# Mutations in an antibody Fv against a bacterial RidA family protein

The target is a bacterial RidA family protein: MNEQHPARFVNPDKLAPTFGYTHVVETTSRRTVYVSGQVAFGEQGQLIGDGDLAAQTRQVFENIAAALEAVGMAFRDVVKLTFFMTDISGMPVVREIRDQFIDTTQPPASSAVEVRRLIREELMIEIEAIAAGS

The starting Fv, with its heavy chain (HC) and light chain (LC) each numbered sequentially: VH: EVQLVESGGGLVQPGGSLRLSCAASGFTLSTYFIHWVRQAPGKGLEWVASIYASVDLTYYADSVKGRFTISADTSKNTAYLQMNSLRAEDTAVYYCARKVSLFGSGLGYWGQGTLVTVSS VL: DIQMTQSPSSLSASVGDRVTITCRASQSIYRKLAWYQQKPGKAPKLLIYSASTLQSGVPSRFSGSRSGTDFTLTISSLQPEDFATYYCQQYGTLQLTFGQGTKVEIK

All structures and binding effects described here are computed predictions, and none has been measured.

## HC Y52W

The HC Y52W mutant is predicted to bind worse than the starting design, which serves as the baseline. HC Tyr52, in CDR-H2, rests against Val93 in a target helix. Tryptophan keeps an aromatic face, but its larger ring system may not fit the same space. This is an inference, since the mutant has no reliable bound structure.

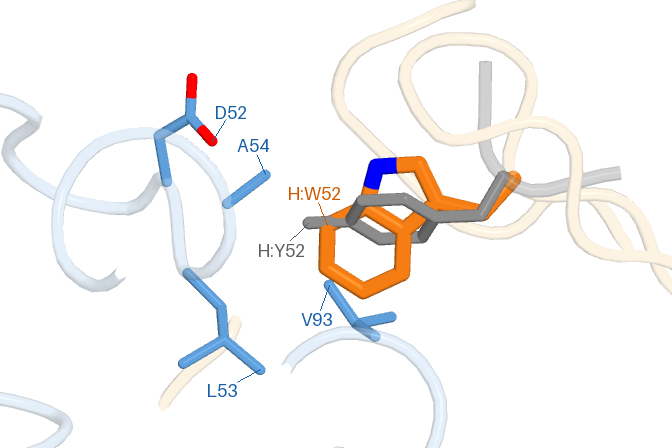
HC Y52W, with the old side chain in gray, the new one in orange, and target Asp52, Leu53, Ala54 and Val93 in blue. Only one of the repeated predictions is pictured each time, with dashes for its possible hydrogen bonds; the text counts only contacts that most of the models share.

## HC T31N

With HC T31N, the Fv is predicted to bind worse than the baseline. HC Thr31, in CDR-H1, lies against Asp52 in a target loop. The asparagine cannot be placed with confidence. Both residues are polar, so the loss may reflect a preference for threonine's compact, branched shape.

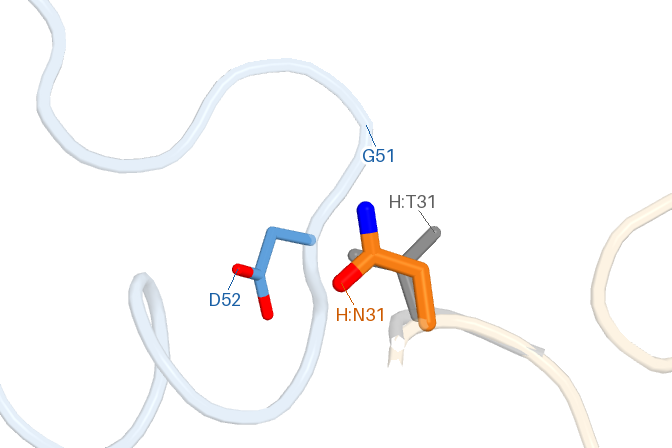
HC T31N beside target Gly51 and Asp52.

## HC S54D

HC S54D gives a mutant that is predicted to bind worse. HC Ser54, in CDR-H2, only grazes target Asp52 and Ala54. The new contacts are uncertain, but aspartate adds bulk and a negative charge near an acidic target residue, and either could be unfavorable.

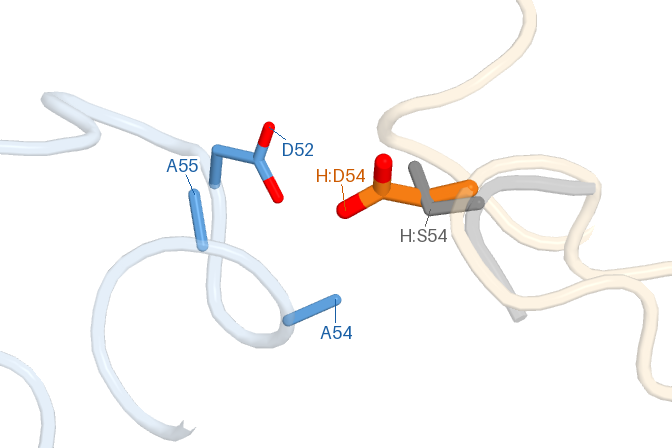
HC S54D overlaid on the baseline pose, with target Asp52, Ala54 and Ala55.

## HC Y52E and HC L102F

The mutant combining HC Y52E and HC L102F is predicted to bind worse. In the baseline, HC Tyr52 meets target Val93, and HC Leu102 in CDR-H3 meets target Met124. Glutamate would put a charge against a nonpolar side chain, while phenylalanine swaps leucine for a larger, rigid ring. No dependable pose emerges, and this pair does not separate their effects.

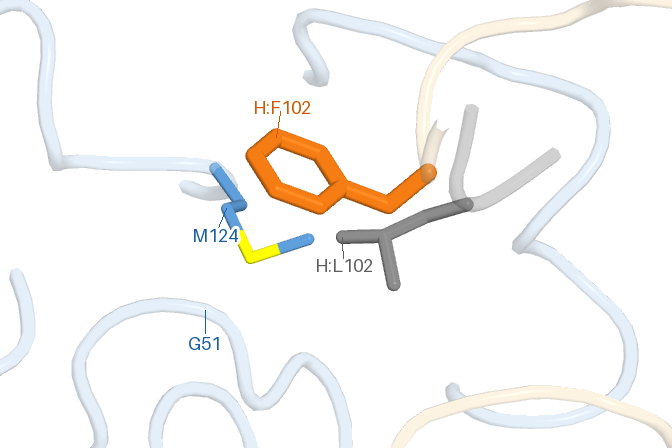
HC L102F from the double mutant, overlaid on the baseline pose with target Gly51 and Met124.

## HC S54T

An Fv carrying HC S54T is predicted to bind worse than the baseline. Threonine keeps the hydroxyl of HC Ser54 and adds a methyl group, which might crowd the site or shift the loop. The mutant's geometry is unresolved, and serine's faint contact with target Asp52 and Ala54 does not itself explain the loss.

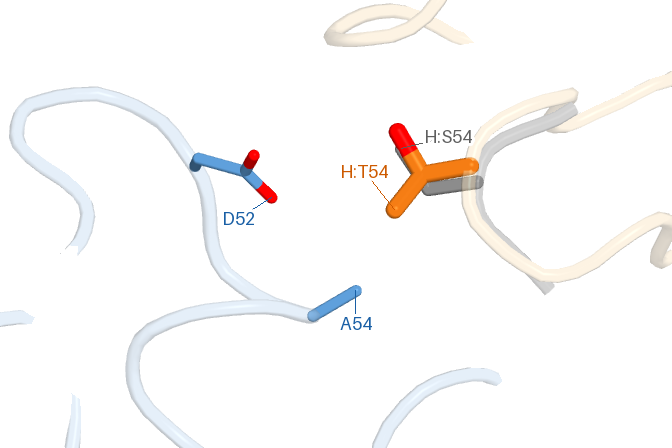
HC S54T superimposed on the baseline pose, near target Asp52 and Ala54.

## HC L102F

On its own, HC L102F is predicted to bind worse. HC Leu102 sits against Met124 in a target loop, whereas the phenylalanine has no well-defined placement. Aromatic rings often pair well with methionine, so the difficulty here may be shape. This mutation could account for some of the loss seen when it accompanies HC Y52E.

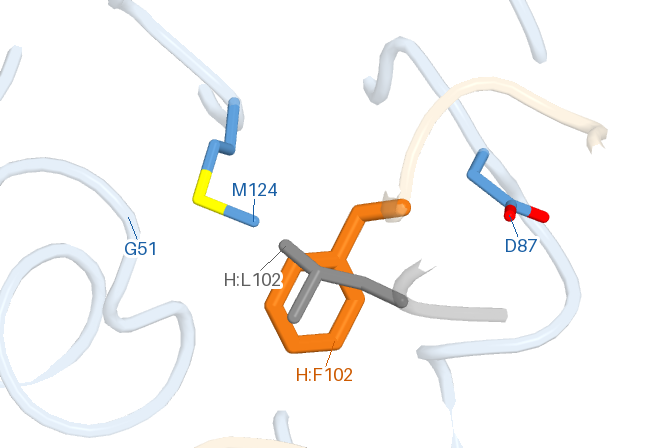
HC L102F with target Gly51, Asp87 and Met124.

## HC V55K and LC L94W

Together, HC V55K and LC L94W yield an Fv that is predicted to bind worse. HC Val55, in CDR-H2, lies against target Glu96 and Ile97, and LC Leu94, in CDR-L3, covers target Pro92. Lysine could in principle pair with the glutamate, but there is no trustworthy pose to support that. Both mutations put larger side chains into existing packing contacts, and either may be responsible.

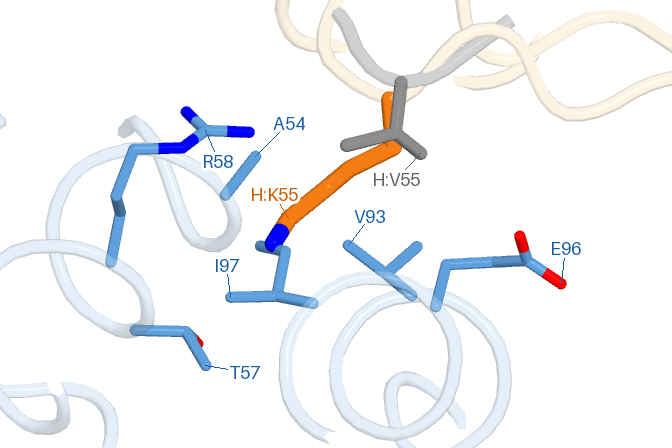
HC V55K overlaid on the baseline pose, with target residues including Arg58, Val93, Glu96 and Ile97.

## HC G104S

The HC G104S mutant is predicted to bind better and becomes the baseline. HC Gly104, in CDR-H3, hydrogen bonds to target Asp87 through its backbone. HC Ser104 still bonds to target Asp87 and also bonds to target Ser89. A small hydroxyl-bearing residue suits this polar spot, where a target loop runs into a helix, and the added bond plausibly explains the gain.

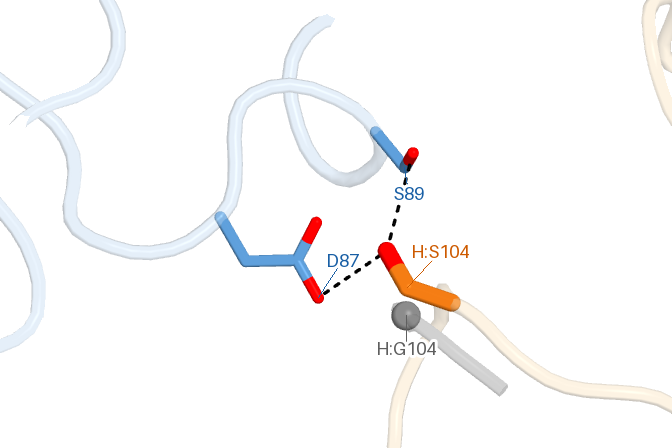
HC G104S beside target Asp87 and Ser89.

## LC R31D

With LC R31D added, the Fv is predicted to bind far worse than the new baseline. LC Arg31, in CDR-L1, has no persistent contact with the target, and the mutant cannot be positioned reliably, so contacts do not explain the result. Reversing the charge might alter longer-range electrostatics or disturb neighboring LC Lys32, which hydrogen bonds to target Ser89.

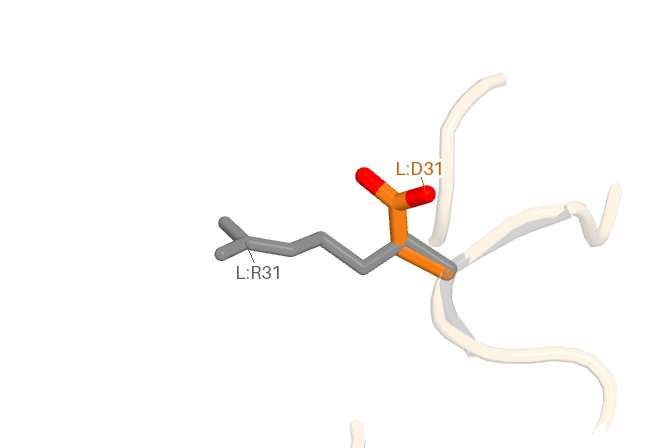
LC R31D overlaid on the baseline pose, with no target residue close enough to draw.

## HC L102N

HC L102N is predicted to bind far worse. The mutation removes the leucine that lies near target Met124, and no replacement contact can be established. Asparagine is similar in size but polar, so it may give up nonpolar contact without reaching a hydrogen-bond partner.

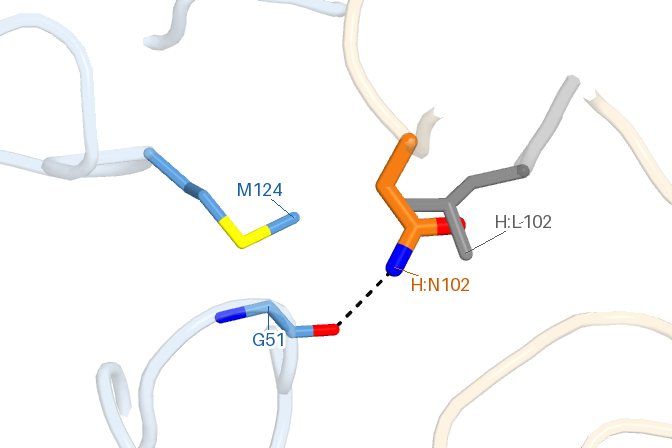
HC L102N near target Gly51 and Met124.

## HC F103H

The mutant with HC F103H is predicted to bind worse. HC Phe103, in CDR-H3, spreads across target Leu53, Asp87, Ser89, Gly90 and Val93 in the starting complex. Histidine is smaller and more polar, and probably covers the nonpolar parts of this patch less well, although its own contacts remain uncertain.

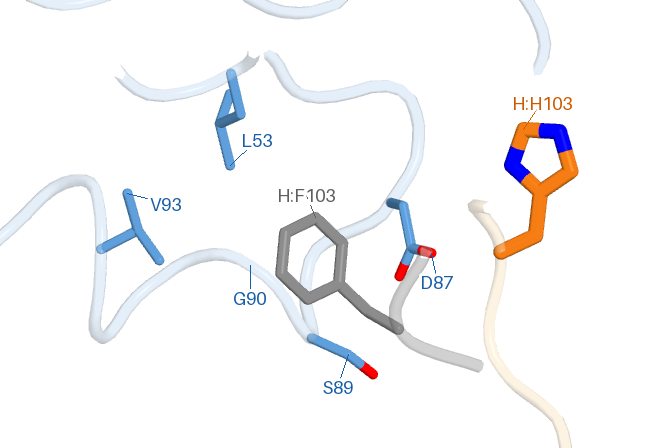
HC F103H superimposed on the baseline pose, among target Leu53, Asp87, Ser89, Gly90 and Val93.

## HC T31D and HC S54G

Combining HC T31D with HC S54G gives a mutant that is predicted to bind far worse. HC Thr31 rests on target Asp52, while HC Ser54 brushes that residue and target Ala54. The new aspartate could repel target Asp52, and glycine could loosen CDR-H2. The bound arrangement is unclear and neither mutation is tested alone, so the loss cannot be assigned to one.

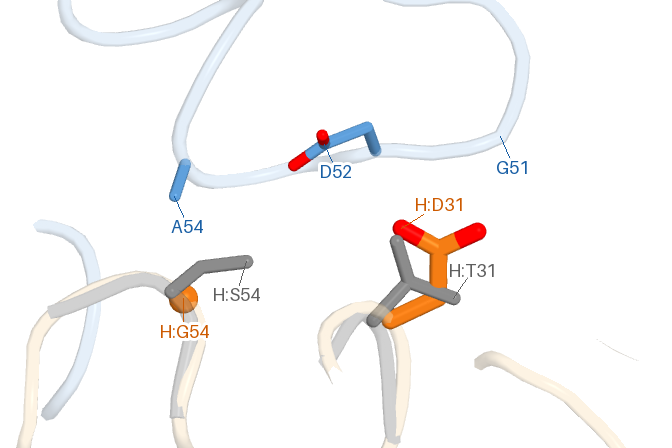
HC T31D and HC S54G overlaid on the baseline pose, with target Gly51, Asp52 and Ala54.

## HC V55F

An Fv with HC V55F is predicted to bind far worse than the baseline. HC Val55 fits against the target helix at Glu96 and Ile97, but phenylalanine yields no convincing complex. Because the side chain remains hydrophobic, size or shape is the likelier problem. That reading also fits the loss in the mutant containing HC V55K.

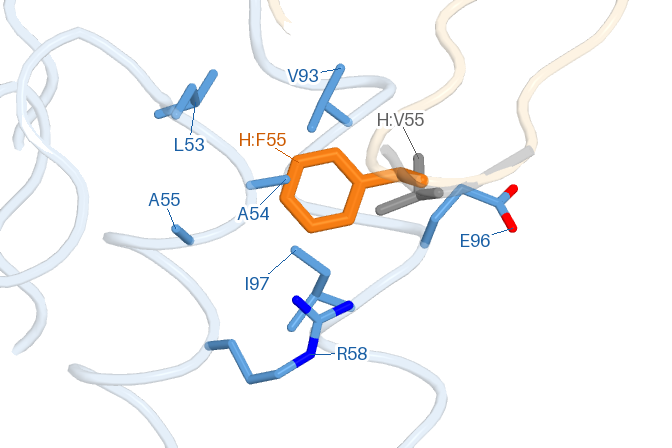
HC V55F placed on the baseline pose, with target residues including Ala54, Val93, Glu96 and Ile97.

## HC F33W

The HC F33W mutant is predicted to bind far worse. HC Phe33, in CDR-H1, does not consistently touch the target, and the tryptophan's position is uncertain, so direct contacts offer no explanation. The larger ring might displace neighboring binding loops.

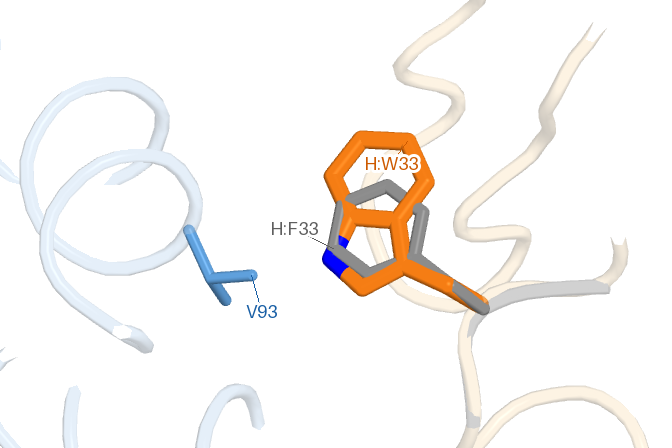
HC F33W overlaid on the baseline pose, with target Val93.

## HC D56N

HC D56N is predicted to bind better, and it joins HC G104S in the baseline. Neither aspartate nor asparagine at this CDR-H2 position makes a lasting target contact, so the contacts leave the gain unexplained. The mutation removes a negative charge with little change in shape. This may ease repulsion from target Glu96, which the flanking HC Val55 and HC Leu57 both touch.

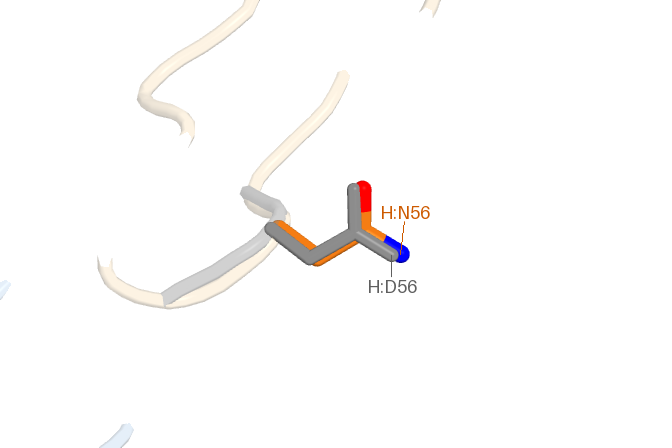
HC D56N, with no target residue near enough to be shown.

## HC L102Q and HC S105G

With HC L102Q and HC S105G, the Fv is predicted to bind better, and both mutations enter the baseline. Beforehand, HC Leu102 only skims target Gly51 and Met124. HC Gln102 instead hydrogen bonds to the backbone of target Gly51. Glutamine is one methylene longer than asparagine, so reach may explain why this mutant fares differently from HC L102N, while phenylalanine has no side-chain donor to offer.

HC position 105 makes no sustained target contact as serine or glycine, though glycine may let CDR-H3 adjust. The hydrogen bond from HC Ser104 to target Ser89 is lost in this mutant. The net gain belongs to the pair, since neither mutation is tested alone.

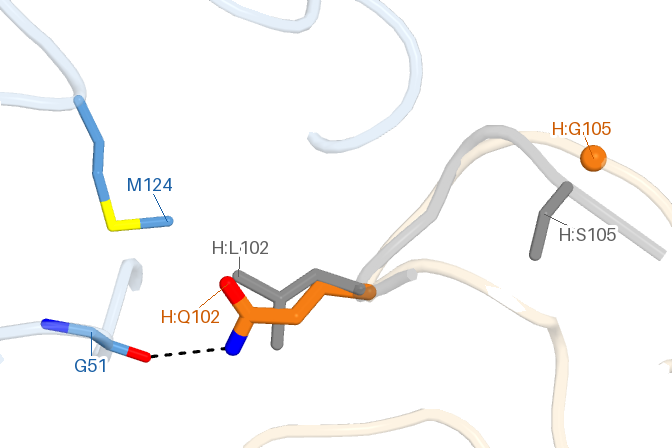
HC L102Q and HC S105G with target Gly51 and Met124.

## HC L57W

The mutant carrying HC L57W is predicted to bind far worse, leaving the baseline unchanged. HC Leu57, in CDR-H2, lies along the target helix at Pro92 and Glu96. The mutant's contacts cannot be assigned, but the broad, rigid indole may be too large for the space leucine occupies.

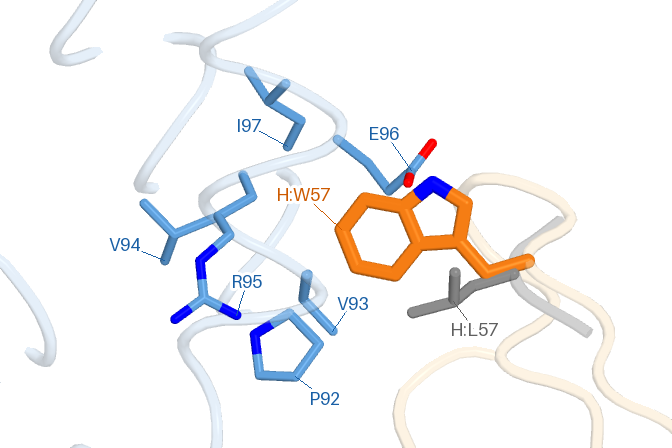
HC L57W overlaid on the baseline pose, beside target Pro92 through Ile97.

## The resulting design

The best design overall carries HC D56N, HC L102Q, HC G104S and HC S105G. It is predicted to bind far better than the starting Fv, and its interface is modelled with moderate confidence.

Its sequence: VH: EVQLVESGGGLVQPGGSLRLSCAASGFTLSTYFIHWVRQAPGKGLEWVASIYASVNLTYYADSVKGRFTISADTSKNTAYLQMNSLRAEDTAVYYCARKVSQFSGGLGYWGQGTLVTVSS VL: DIQMTQSPSSLSASVGDRVTITCRASQSIYRKLAWYQQKPGKAPKLLIYSASTLQSGVPSRFSGSRSGTDFTLTISSLQPEDFATYYCQQYGTLQLTFGQGTKVEIK

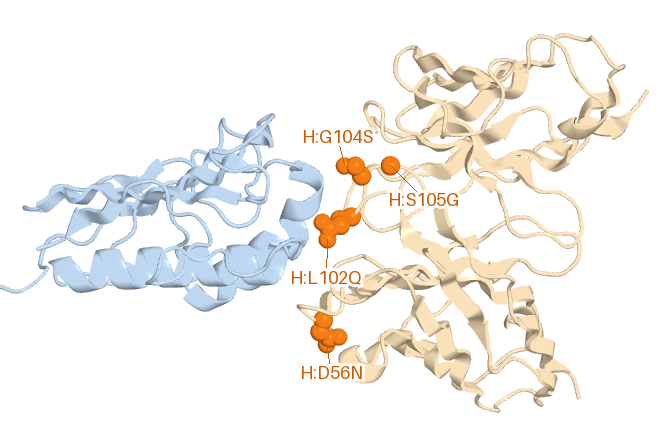
The whole final complex, with the target in pale blue, the Fv in pale orange and the mutated side chains as orange spheres.

## What this target wants from a binder

Along the target helix, the predictions favor modest aliphatic side chains and single aromatic rings. HC Val55 meets target Val93, Glu96 and Ile97, HC Leu57 meets target Pro92 and Glu96, and LC Leu94 also covers target Pro92. HC Tyr52 rests on target Val93, and HC Phe103 lies over target Leu53, Ser89 and Gly90.

Around this packing, they favor polar residues that can reach a partner: HC Gln102 to the backbone of target Gly51, in a loop that also carries HC Gly105, HC Ser104 to target Asp87, and LC Lys32 to target Ser89. Small, neutral HC Thr31 and HC Ser54 are preferred near target Asp52, and asparagine is preferred over aspartate at HC position 56.

The predictions disfavor extra bulk at HC positions 33, 52, 54, 55 and 57, phenylalanine or asparagine at HC position 102, and histidine at HC position 103. They also argue against added negative charge facing this acidic site. Every mutant that introduces aspartate or glutamate, alone or in a pair, is predicted to bind worse, even where the original residue has no stable contact with the target.